Biochemist: The site on this GCN5-related N-acetyltransferase from Euzebya combines an acidic helix with loops bearing aromatic rings, prolines, charges and backbone groups. How does a 93-residue minibinder cover the greasy parts while giving the polar groups partners in place of water?

The target sequence is: MTWLESRPPERIAGDGVVLQRAHADHIDGLVEAVQESLPELQRWMPWAIDDYGPAEAREWQQGCDDQWPAGGGFAYVILEDDRIVGTVGLINRLEPGWLEIGYWVRTPSTGKRLARRATAALIEATRTHLPEVEGVAIHHAVGNDASRSVPIGLDFVYVGESEPTPDRPFQQVTEAVWRLPLL

The starting binder is: MSEREPITVLYFDEDEERYRWRQFDTADDALAFLAERGITRFAVFLPDQGGISEESAERIAAKPPERAERANQGFYRRNGSRDDLRRYAARER

Predicted complex (target, then binder):
Amino acid sequence: MTWLESRPPERIAGDGVVLQRAHADHIDGLVEAVQESLPELQRWMPWAIDDYGPAEAREWQQGCDDQWPAGGGFAYVILEDDRIVGTVGLINRLEPGWLEIGYWVRTPSTGKRLARRATAALIEATRTHLPEVEGVAIHHAVGNDASRSVPIGLDFVYVGESEPTPDRPFQQVTEAVWRLPLL
Amino acid sequence: MSEREPITVLYFDEDEERYRWRQFDTADDALAFLAERGITRFAVFLPDQGGISEESAERIAAKPPERAERANQGFYRRNGSRDDLRRYAARER
């Protein structure tokens, strides 16, 4: 039983970027992007282990393949000039009507606002293709200024902080919470 | 597709010192299980959020605990809290 029956498009054109539904063919490029960005990713992302490699990317891709038809998540690689520069996606883990947006971009692509441009494209695709969605949210670790710049740049409303508690045993850090109603 | 997809709980078994998983027909049964066993390290996969396949749950649970917890943390992790289970239970009624 799910509140979300619609599915987003597999390819979304954005401002100087393309969002392409993650596929196994992207694994090598994804591993390269993660490995290049490990120092920054490891500050915030527990999955970015020291020896991240193809096995980790295949596991992530397997989850992506399961979740798209199930409505649990919709993950894309971010392409700039056909190169993988990060990922962005919708995650179905909030209350019904709301999807979380997660993203990261590889370290050398700073100054081009790639995460913001990718997120903006995903939001517009959500408005157009997912009529059940009432809004989107961004949760980022407090102190992660690069991630914080995205909801600020896209006029999200700051809601507050979500602290680690026993009731959320896998949440390891305090997160800033931002919401954007789509109506 | 069936509208009565199960709730899956991935939890740390203190006696076995590893993650295991179980499925429940209702959120109330999942909450009772967590409370009766005193389980404090868990992730919940709700059907209205896409759930988790048994294959994926087993793959995560077979990892060493610290790896299982990290695999369940990133942008593609899924988890619910006791509050999420309570809200889901309210919707089931």
């Amino acid at each position: 039983m799910t509140w979300l029956e619609s599915r987003p498009p597999e390819r979304i054109a954005g401002d100087g970027v393309v969002l392409q539904r993650a596929h196994a063919d992207h694994i090598d490029g994804l591993v390269e992007a993660v490995q290049e960005s490990l120092p920054e990713l490891q500050r915030w992302m527990p999955w970015a282990i020291d020896d991240y490699g193809p096995a980790e990317a295949r596991e992530w891709q397997q989850g992506c393949d399961d979740q798209w038809p199930a409505g649990g998540g919709f993950a894309y690689v971010i392409l700039e000039d056909d190169r993988i520069v990060g990922t962005v996606g919708l995650i179905n883990r909030l209350e019904p009507g709301w999807l979380e947006i997660g993203y990261w971009v590889r370290t050398p692509s700073t100054g081009k606002r790639l995460a913001r441009r990718a997120t903006a494209a995903l939001i517009e695709a959500t408005r157009t293709h997912l009529p059940e969605v009432e809004g989107v949210a961004i949760h980022h670790a407090v102190g992660n200024d690069a991630s914080r710049s995205v909801p600020i740049g896209l006029d999200f409303v700051y809601v507050g902080e979500s602290e680690p508690t026993p009731d959320r045993p896998f949440q390891q850090v305090t997160e800033a919470v931002w919401r954007l109603p789509l109506l | 597709m069936s509208e009565r997809e199960p709730i899956t709980v991935l939890y740390f078994d203190e006696d076995e010192e590893r993650y295991r998983w179980r499925q429940f027909d209702t959120a109330d049964d999942a909450l009772a299980f967590l409370a009766e066993r005193g389980i404090t390290r868990f992730a919940v996969f709700l059907p209205d959020q896409g759930g988790i396949s048994e294959e994926s749950a087993e793959r995560i649970a077979a990892k060493p605990p610290e790896r299982a917890e990290r695999a369940n943390q990133g942008f593609y992790r899924r988890n619910g809290s006791r509050d999420d289970l309570r809200r889901y239970a309210a919707r089931e009624r």

Structural biologist: Every structure and binding effect here comes from a predictive model, not a laboratory measurement. At the start, the binder's third strand and third helix gather around target F170. The binder loop carrying D48 and Q49 lies against target N92 to L94, while binder K63 and R67 pair with target glutamates. Each variant is built on the best design so far, the parent, and compared with it.

Biochemist: Briefly, what does N72M do to predicted binding?

Structural biologist: It improves it. This third-helix position rests against target F170 before and after, and methionine plausibly suits the ring better than a polar amide does. Elsewhere, salt bridges form to target D66 and R168, while some contacts disappear, including binder Y19 against target F170. N72M is carried forward.

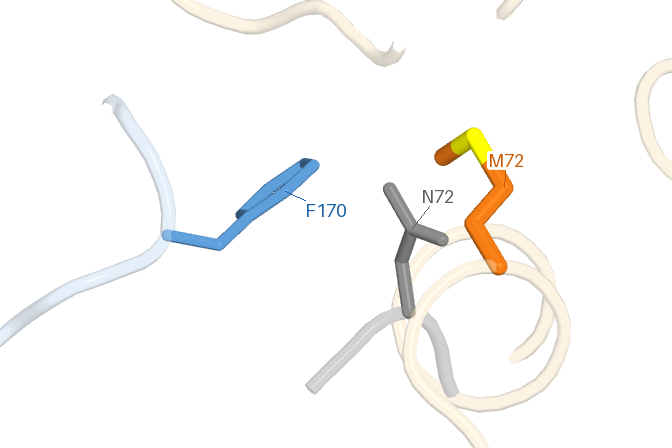
N72M beside target F170, with the old side chain gray, the new one orange and the target blue. Dashes in these pictures mark polar contacts in a single prediction; a bond that most other predictions lack is treated as absent in the text.

Biochemist: Predict the outcome of F75Y/Y76F on complex formation.

Structural biologist: It is predicted to be about unaffected. In the third helix, binder position 75 leaves target W47, Y52 and W60 for G63, D66 and Q67, hydrogen bonding to D66. Binder position 76, formerly just brushing target I91, settles against it and target Q67 and A75. The gains may merely offset the lost aromatic packing, and the parent stays.

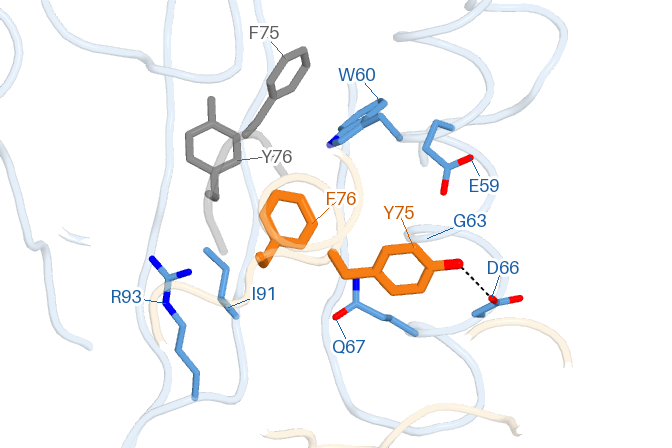
F75Y/Y76F near target W60, D66, Q67 and I91, with the old binder laid onto the new pose.

Biochemist: Is F75Y alone expected to hold the target more firmly than the parent does?

Structural biologist: No, about as firmly in the model. The ring again leaves the target's aromatic cluster, lying on target G63 and hydrogen bonding to D66 and Q67. That looks like an even trade, and it is not kept.

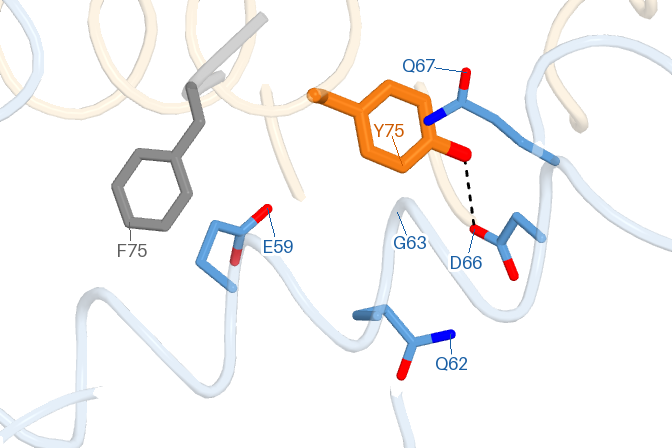
F75Y near target G63, D66 and Q67, with the old binder laid onto the new pose.

Biochemist: What is the net effect of Q49I/R70M?

Structural biologist: A large net loss in predicted binding. In the parent, Q49 lies against target N92 and R93 and hydrogen bonds to the L94 backbone, while binder R70, in the third helix, contacts target I49. The variant cannot be placed reliably. Isoleucine's side chain cannot make that hydrogen bond, but either mutation could be responsible.

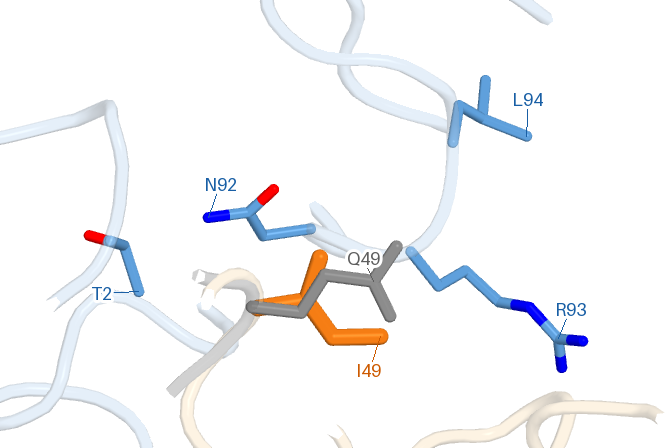
Q49I with target N92, R93 and L94.

Biochemist: True or false: D48F/R78D changes predicted binding very little.

Structural biologist: False; predicted binding deteriorates. Both are loop positions. Binder F48 reaches target W3 and P96 but lacks aspartate's hydrogen bond to target N92. Binder position 78 goes from grazing target R93 to lying against F170, and binder R82 loses its bond to target P166. The added packing apparently fails to repay the polar losses.

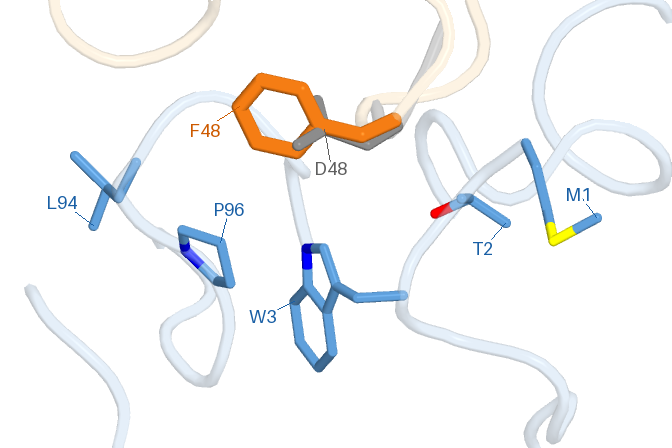
D48F with target T2, W3 and P96.

Biochemist: Does G50P/R70M reduce the predicted affinity?

Structural biologist: Yes, the computed drop is large. Binder G50 sits in a loop skimming target A70 to G72, and binder R70 contacts target I49; after mutation, no dependable arrangement emerges. Proline may forbid a backbone shape the loop needs, though its effect cannot be separated from R70M.

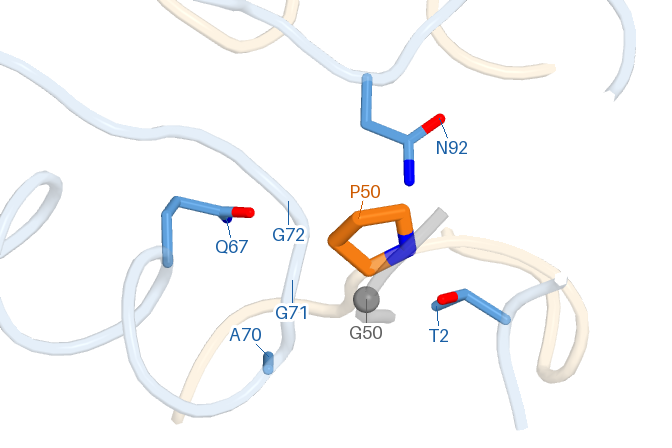
G50P with target A70, G71, G72 and N92.

Biochemist: Briefly, Q49A and binding?

Structural biologist: It severely impairs predicted binding, leaving no trustworthy model of the complex. Alanine lacks both the length that covers target N92 and R93 and the amide that bonds to the L94 backbone. Since this mutation stands alone, it suggests that the glutamine anchors the loop.

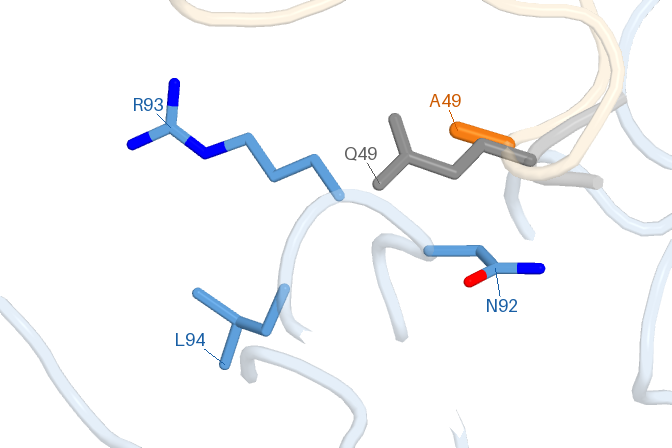
Q49A with target N92, R93 and L94.

Biochemist: What is the prediction for complex formation with R91Y?

Structural biologist: Essentially no predicted change. In the binder's fourth helix, either side chain leans on target P96, which presumably accepts an arginine's hydrocarbon stem or a ring equally well. The parent still carries only N72M.

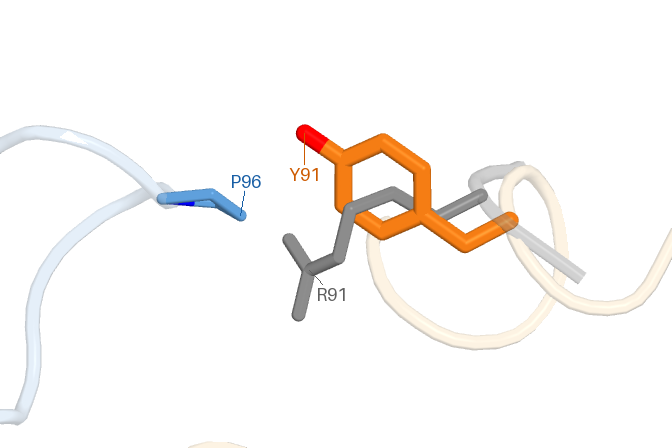
R91Y with target P96.

Biochemist: Does F42A/F75Y leave the target bound more firmly in the model?

Structural biologist: Yes, more firmly, as modelled. On the third strand, binder F42 presses on target P169, whereas alanine only skims P169 and F170. Binder position 75 gives up target W47 and Y52 but keeps W60, adding E59, G63 and a backbone hydrogen bond to Q67. F75Y alone is neutral, so I infer that removing bulk at 42 helps, by itself or together with the tyrosine. Both join N72M in the parent.

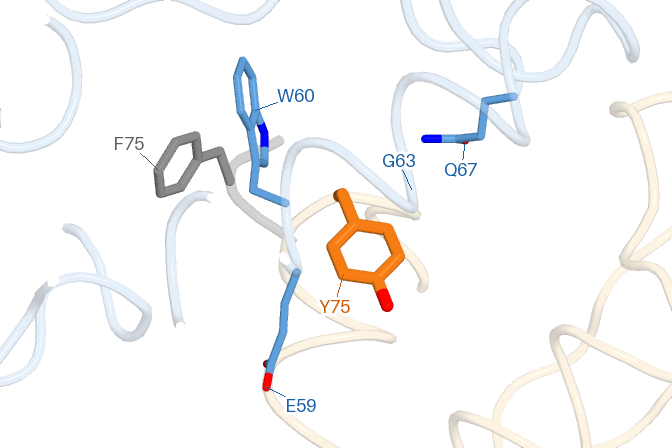
F75Y with target E59, W60, G63 and Q67, with the old binder laid onto the new pose.

Biochemist: What is the net effect of giving that parent A42V?

Structural biologist: A net loss in predicted binding. Valine trades light contact with target P169 and F170 for packing and a backbone hydrogen bond with D167. However, the salt bridges from binder R67 and R77 to target E59 and E100 vanish. A larger residue here may seat the rest of the binder less well.

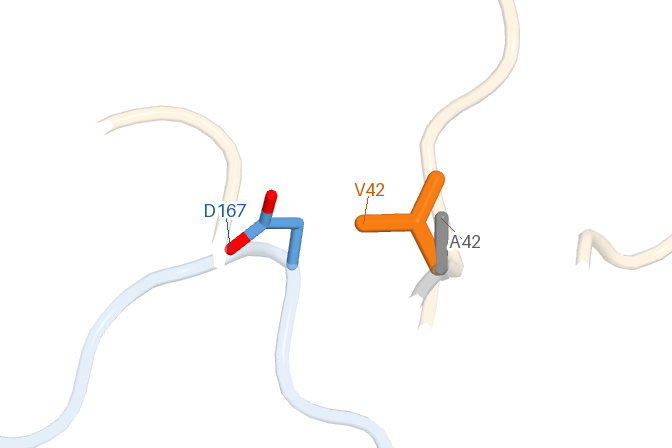
A42V with target D167.

Biochemist: True or false: G50M makes little difference to modelled binding.

Structural biologist: False; modelled binding deteriorates sharply. Where glycine only grazes the target, methionine presses on target Q67 and I91, and the binder shifts. Binder D48 loses its bond to target N92, and the same salt bridges break. There seems to be no room for this side chain in the parent's arrangement.

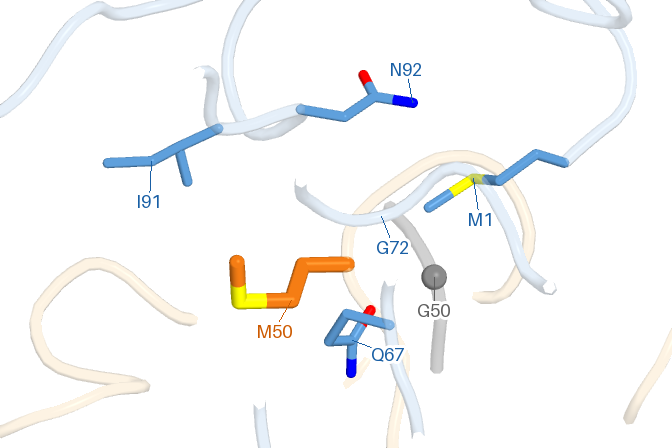
G50M near target Q67, I91 and N92, with the old binder laid onto the new pose.

Biochemist: Does G50Y/R77W lower the expected affinity?

Structural biologist: Yes, it is expected to fall greatly. Tyrosine adds packing against target Q67, and the binder again moves. Binder R77, a loop residue lying on target I91 and pairing with E100, becomes a neutral tryptophan against target G63. Crowding and the lost charge pair could both contribute.

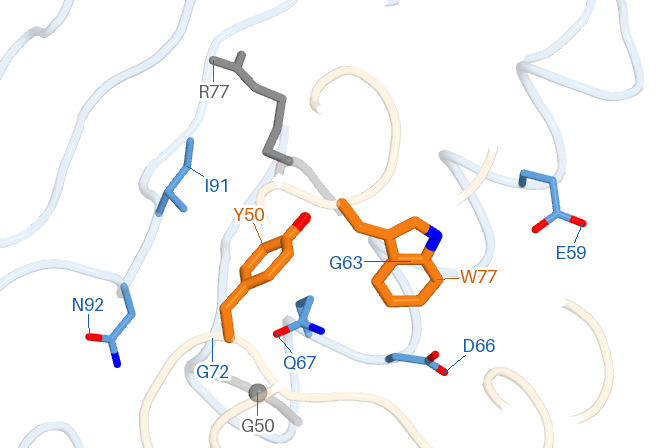
G50Y/R77W near target G63, Q67, I91 and N92, with the old binder laid onto the new pose.

Biochemist: In brief, how does A43G affect binding?

Structural biologist: It impairs predicted binding. Binder A43, on the third strand, rests against target F170, which glycine hardly reaches. Removing the methyl probably costs hydrophobic contact and may loosen the strand. Binder R67 and R86 also lose salt bridges to target E59 and D167.

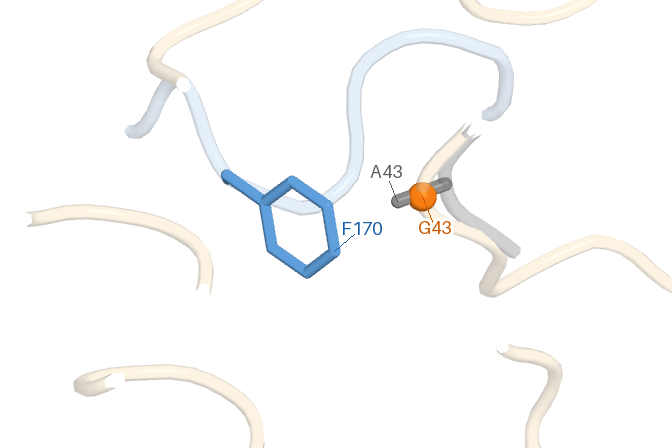
A43G with target F170.

Biochemist: Predict how N79G/D83E affects complex formation.

Structural biologist: It is predicted to be disfavoured. Binder N79, in a loop, contacts target Q171 and bonds backbone to backbone with F170; glycine keeps no stable contact, perhaps because it is more flexible. In the fourth helix, binder E83 retains aspartate's salt bridge to target R168. That makes N79G the likelier cause, though it is not isolated.

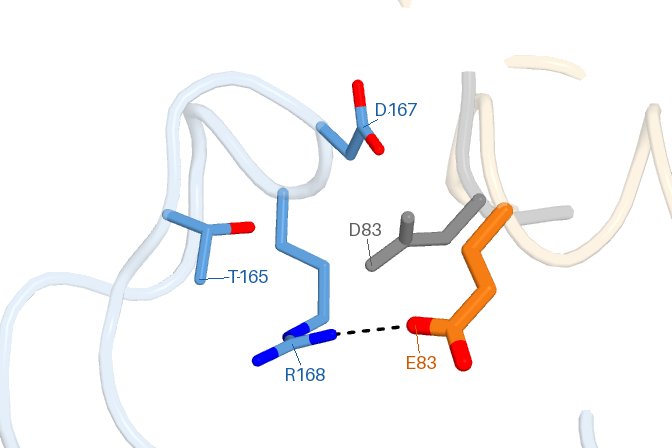
D83E with target T165, D167 and R168.

Biochemist: Would A43L/P47S be expected to grip the target more firmly than the parent?

Structural biologist: No, far less firmly by prediction. Despite its size, leucine only brushes target P169 and F170, losing alanine's close fit on the ring. Binder loop position 47 stays marginal to the target's N-terminus. Leucine may be too bulky, or losing proline may relax the loop; the pair leaves this open.

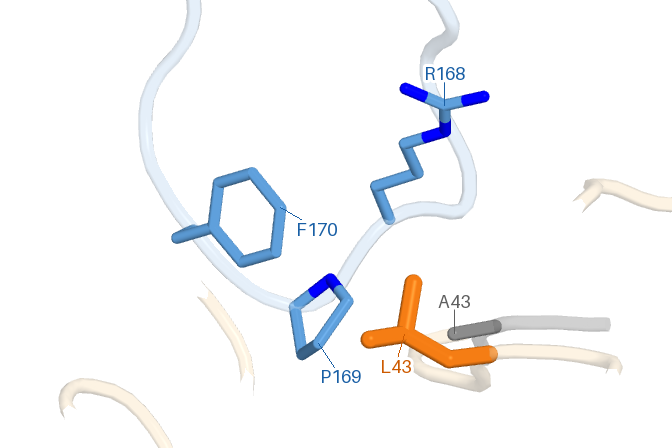
A43L with target R168, P169 and F170.

Biochemist: What is the net effect of N79R?

Structural biologist: A net loss in computed binding. The hold on target F170 and Q171 gives way to glancing contacts with L94, H139 and R168. The binder shifts, and its R67 and R77 lose their salt bridges. With glycine's result, this suggests that compact, neutral asparagine helps position the loop.

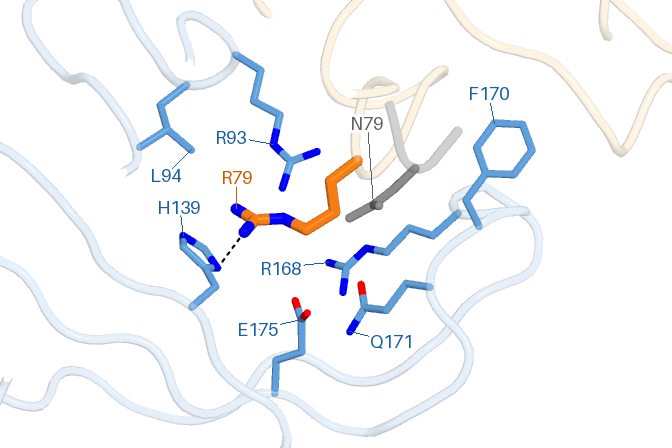
N79R near target L94, H139, R168, F170 and Q171, with the old binder laid onto the new pose.

Biochemist: True or false: Q49S changes predicted binding very little.

Structural biologist: False; predicted binding deteriorates greatly. This parent's glutamine hydrogen bonds to the backbone of target R93 and L94, while serine packs and bonds only at N92. Polarity apparently is not enough without glutamine's reach.

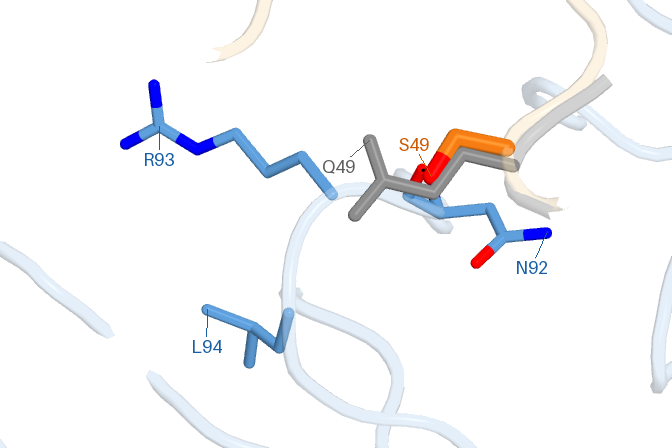
Q49S with target N92, R93 and L94.

Biochemist: Does D48E/E92Y reduce the computed affinity?

Structural biologist: Yes, computed affinity falls. Binder E48 keeps the bond to target N92 and adds contacts with W3 and P96, while binder Y92, in the fourth helix, lies on target M1, which glutamate scarcely meets. Those local gains do not explain the decline. It may arise elsewhere, as binder E69 slips from target F170 to P169 and binder D83 loses target R168.

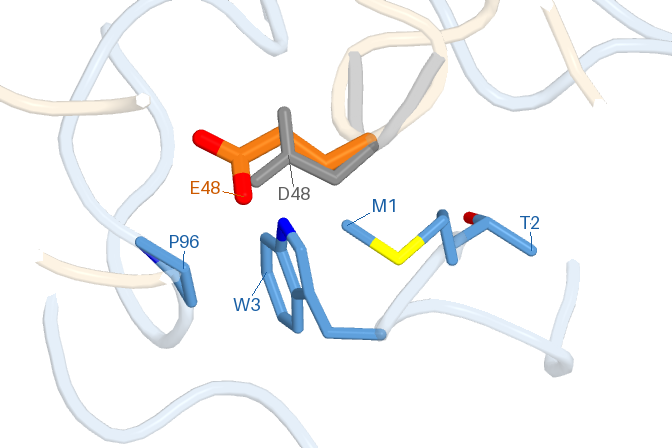
D48E with target M1, T2, W3 and P96.

Biochemist: Which design comes out best overall?

Structural biologist: F42A/N72M/F75Y, which is predicted to bind far better than the start and has a confidently modelled interface.

Its sequence is: MSEREPITVLYFDEDEERYRWRQFDTADDALAFLAERGITRAAVFLPDQGGISEESAERIAAKPPERAERAMQGYYRRNGSRDDLRRYAARER

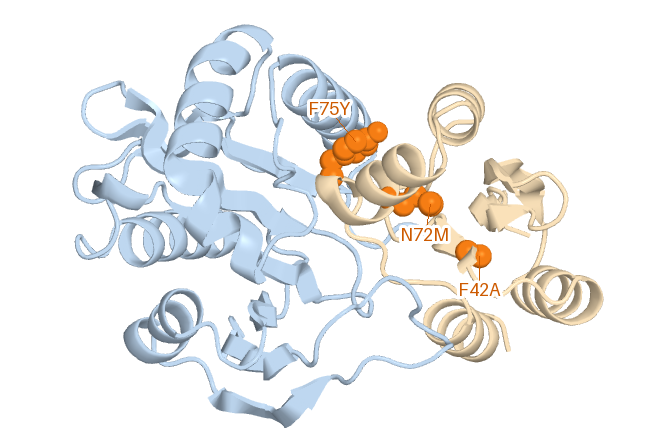
The final complex, with the target pale blue, the binder pale orange and the side chains changed by F42A/N72M/F75Y as orange spheres.

Biochemist: What does this target want from a binder?

Structural biologist: The predictions favour a closely fitted nonpolar surface around target F170, with methionine at binder position 72, alanine at 43 and a small neighbour at 42. They favour glutamine at binder 49 to reach the target's R93 and L94 backbone, glycine at binder 50, and asparagine at binder 79 beside target F170 and Q171. Binder Y75 lies on the target's helix, but accompanies a gain only alongside F42A.

Positive charges at binder 67 and 77 look worth keeping, since their salt bridges to target E59 and E100 often disappear in variants predicted to bind less well. The predictions argue against shortening binder Q49, adding bulk at 42 or 50, or resizing 43. They also caution against judging a mutation by its new contacts alone, because local gains often come with losses elsewhere in the interface.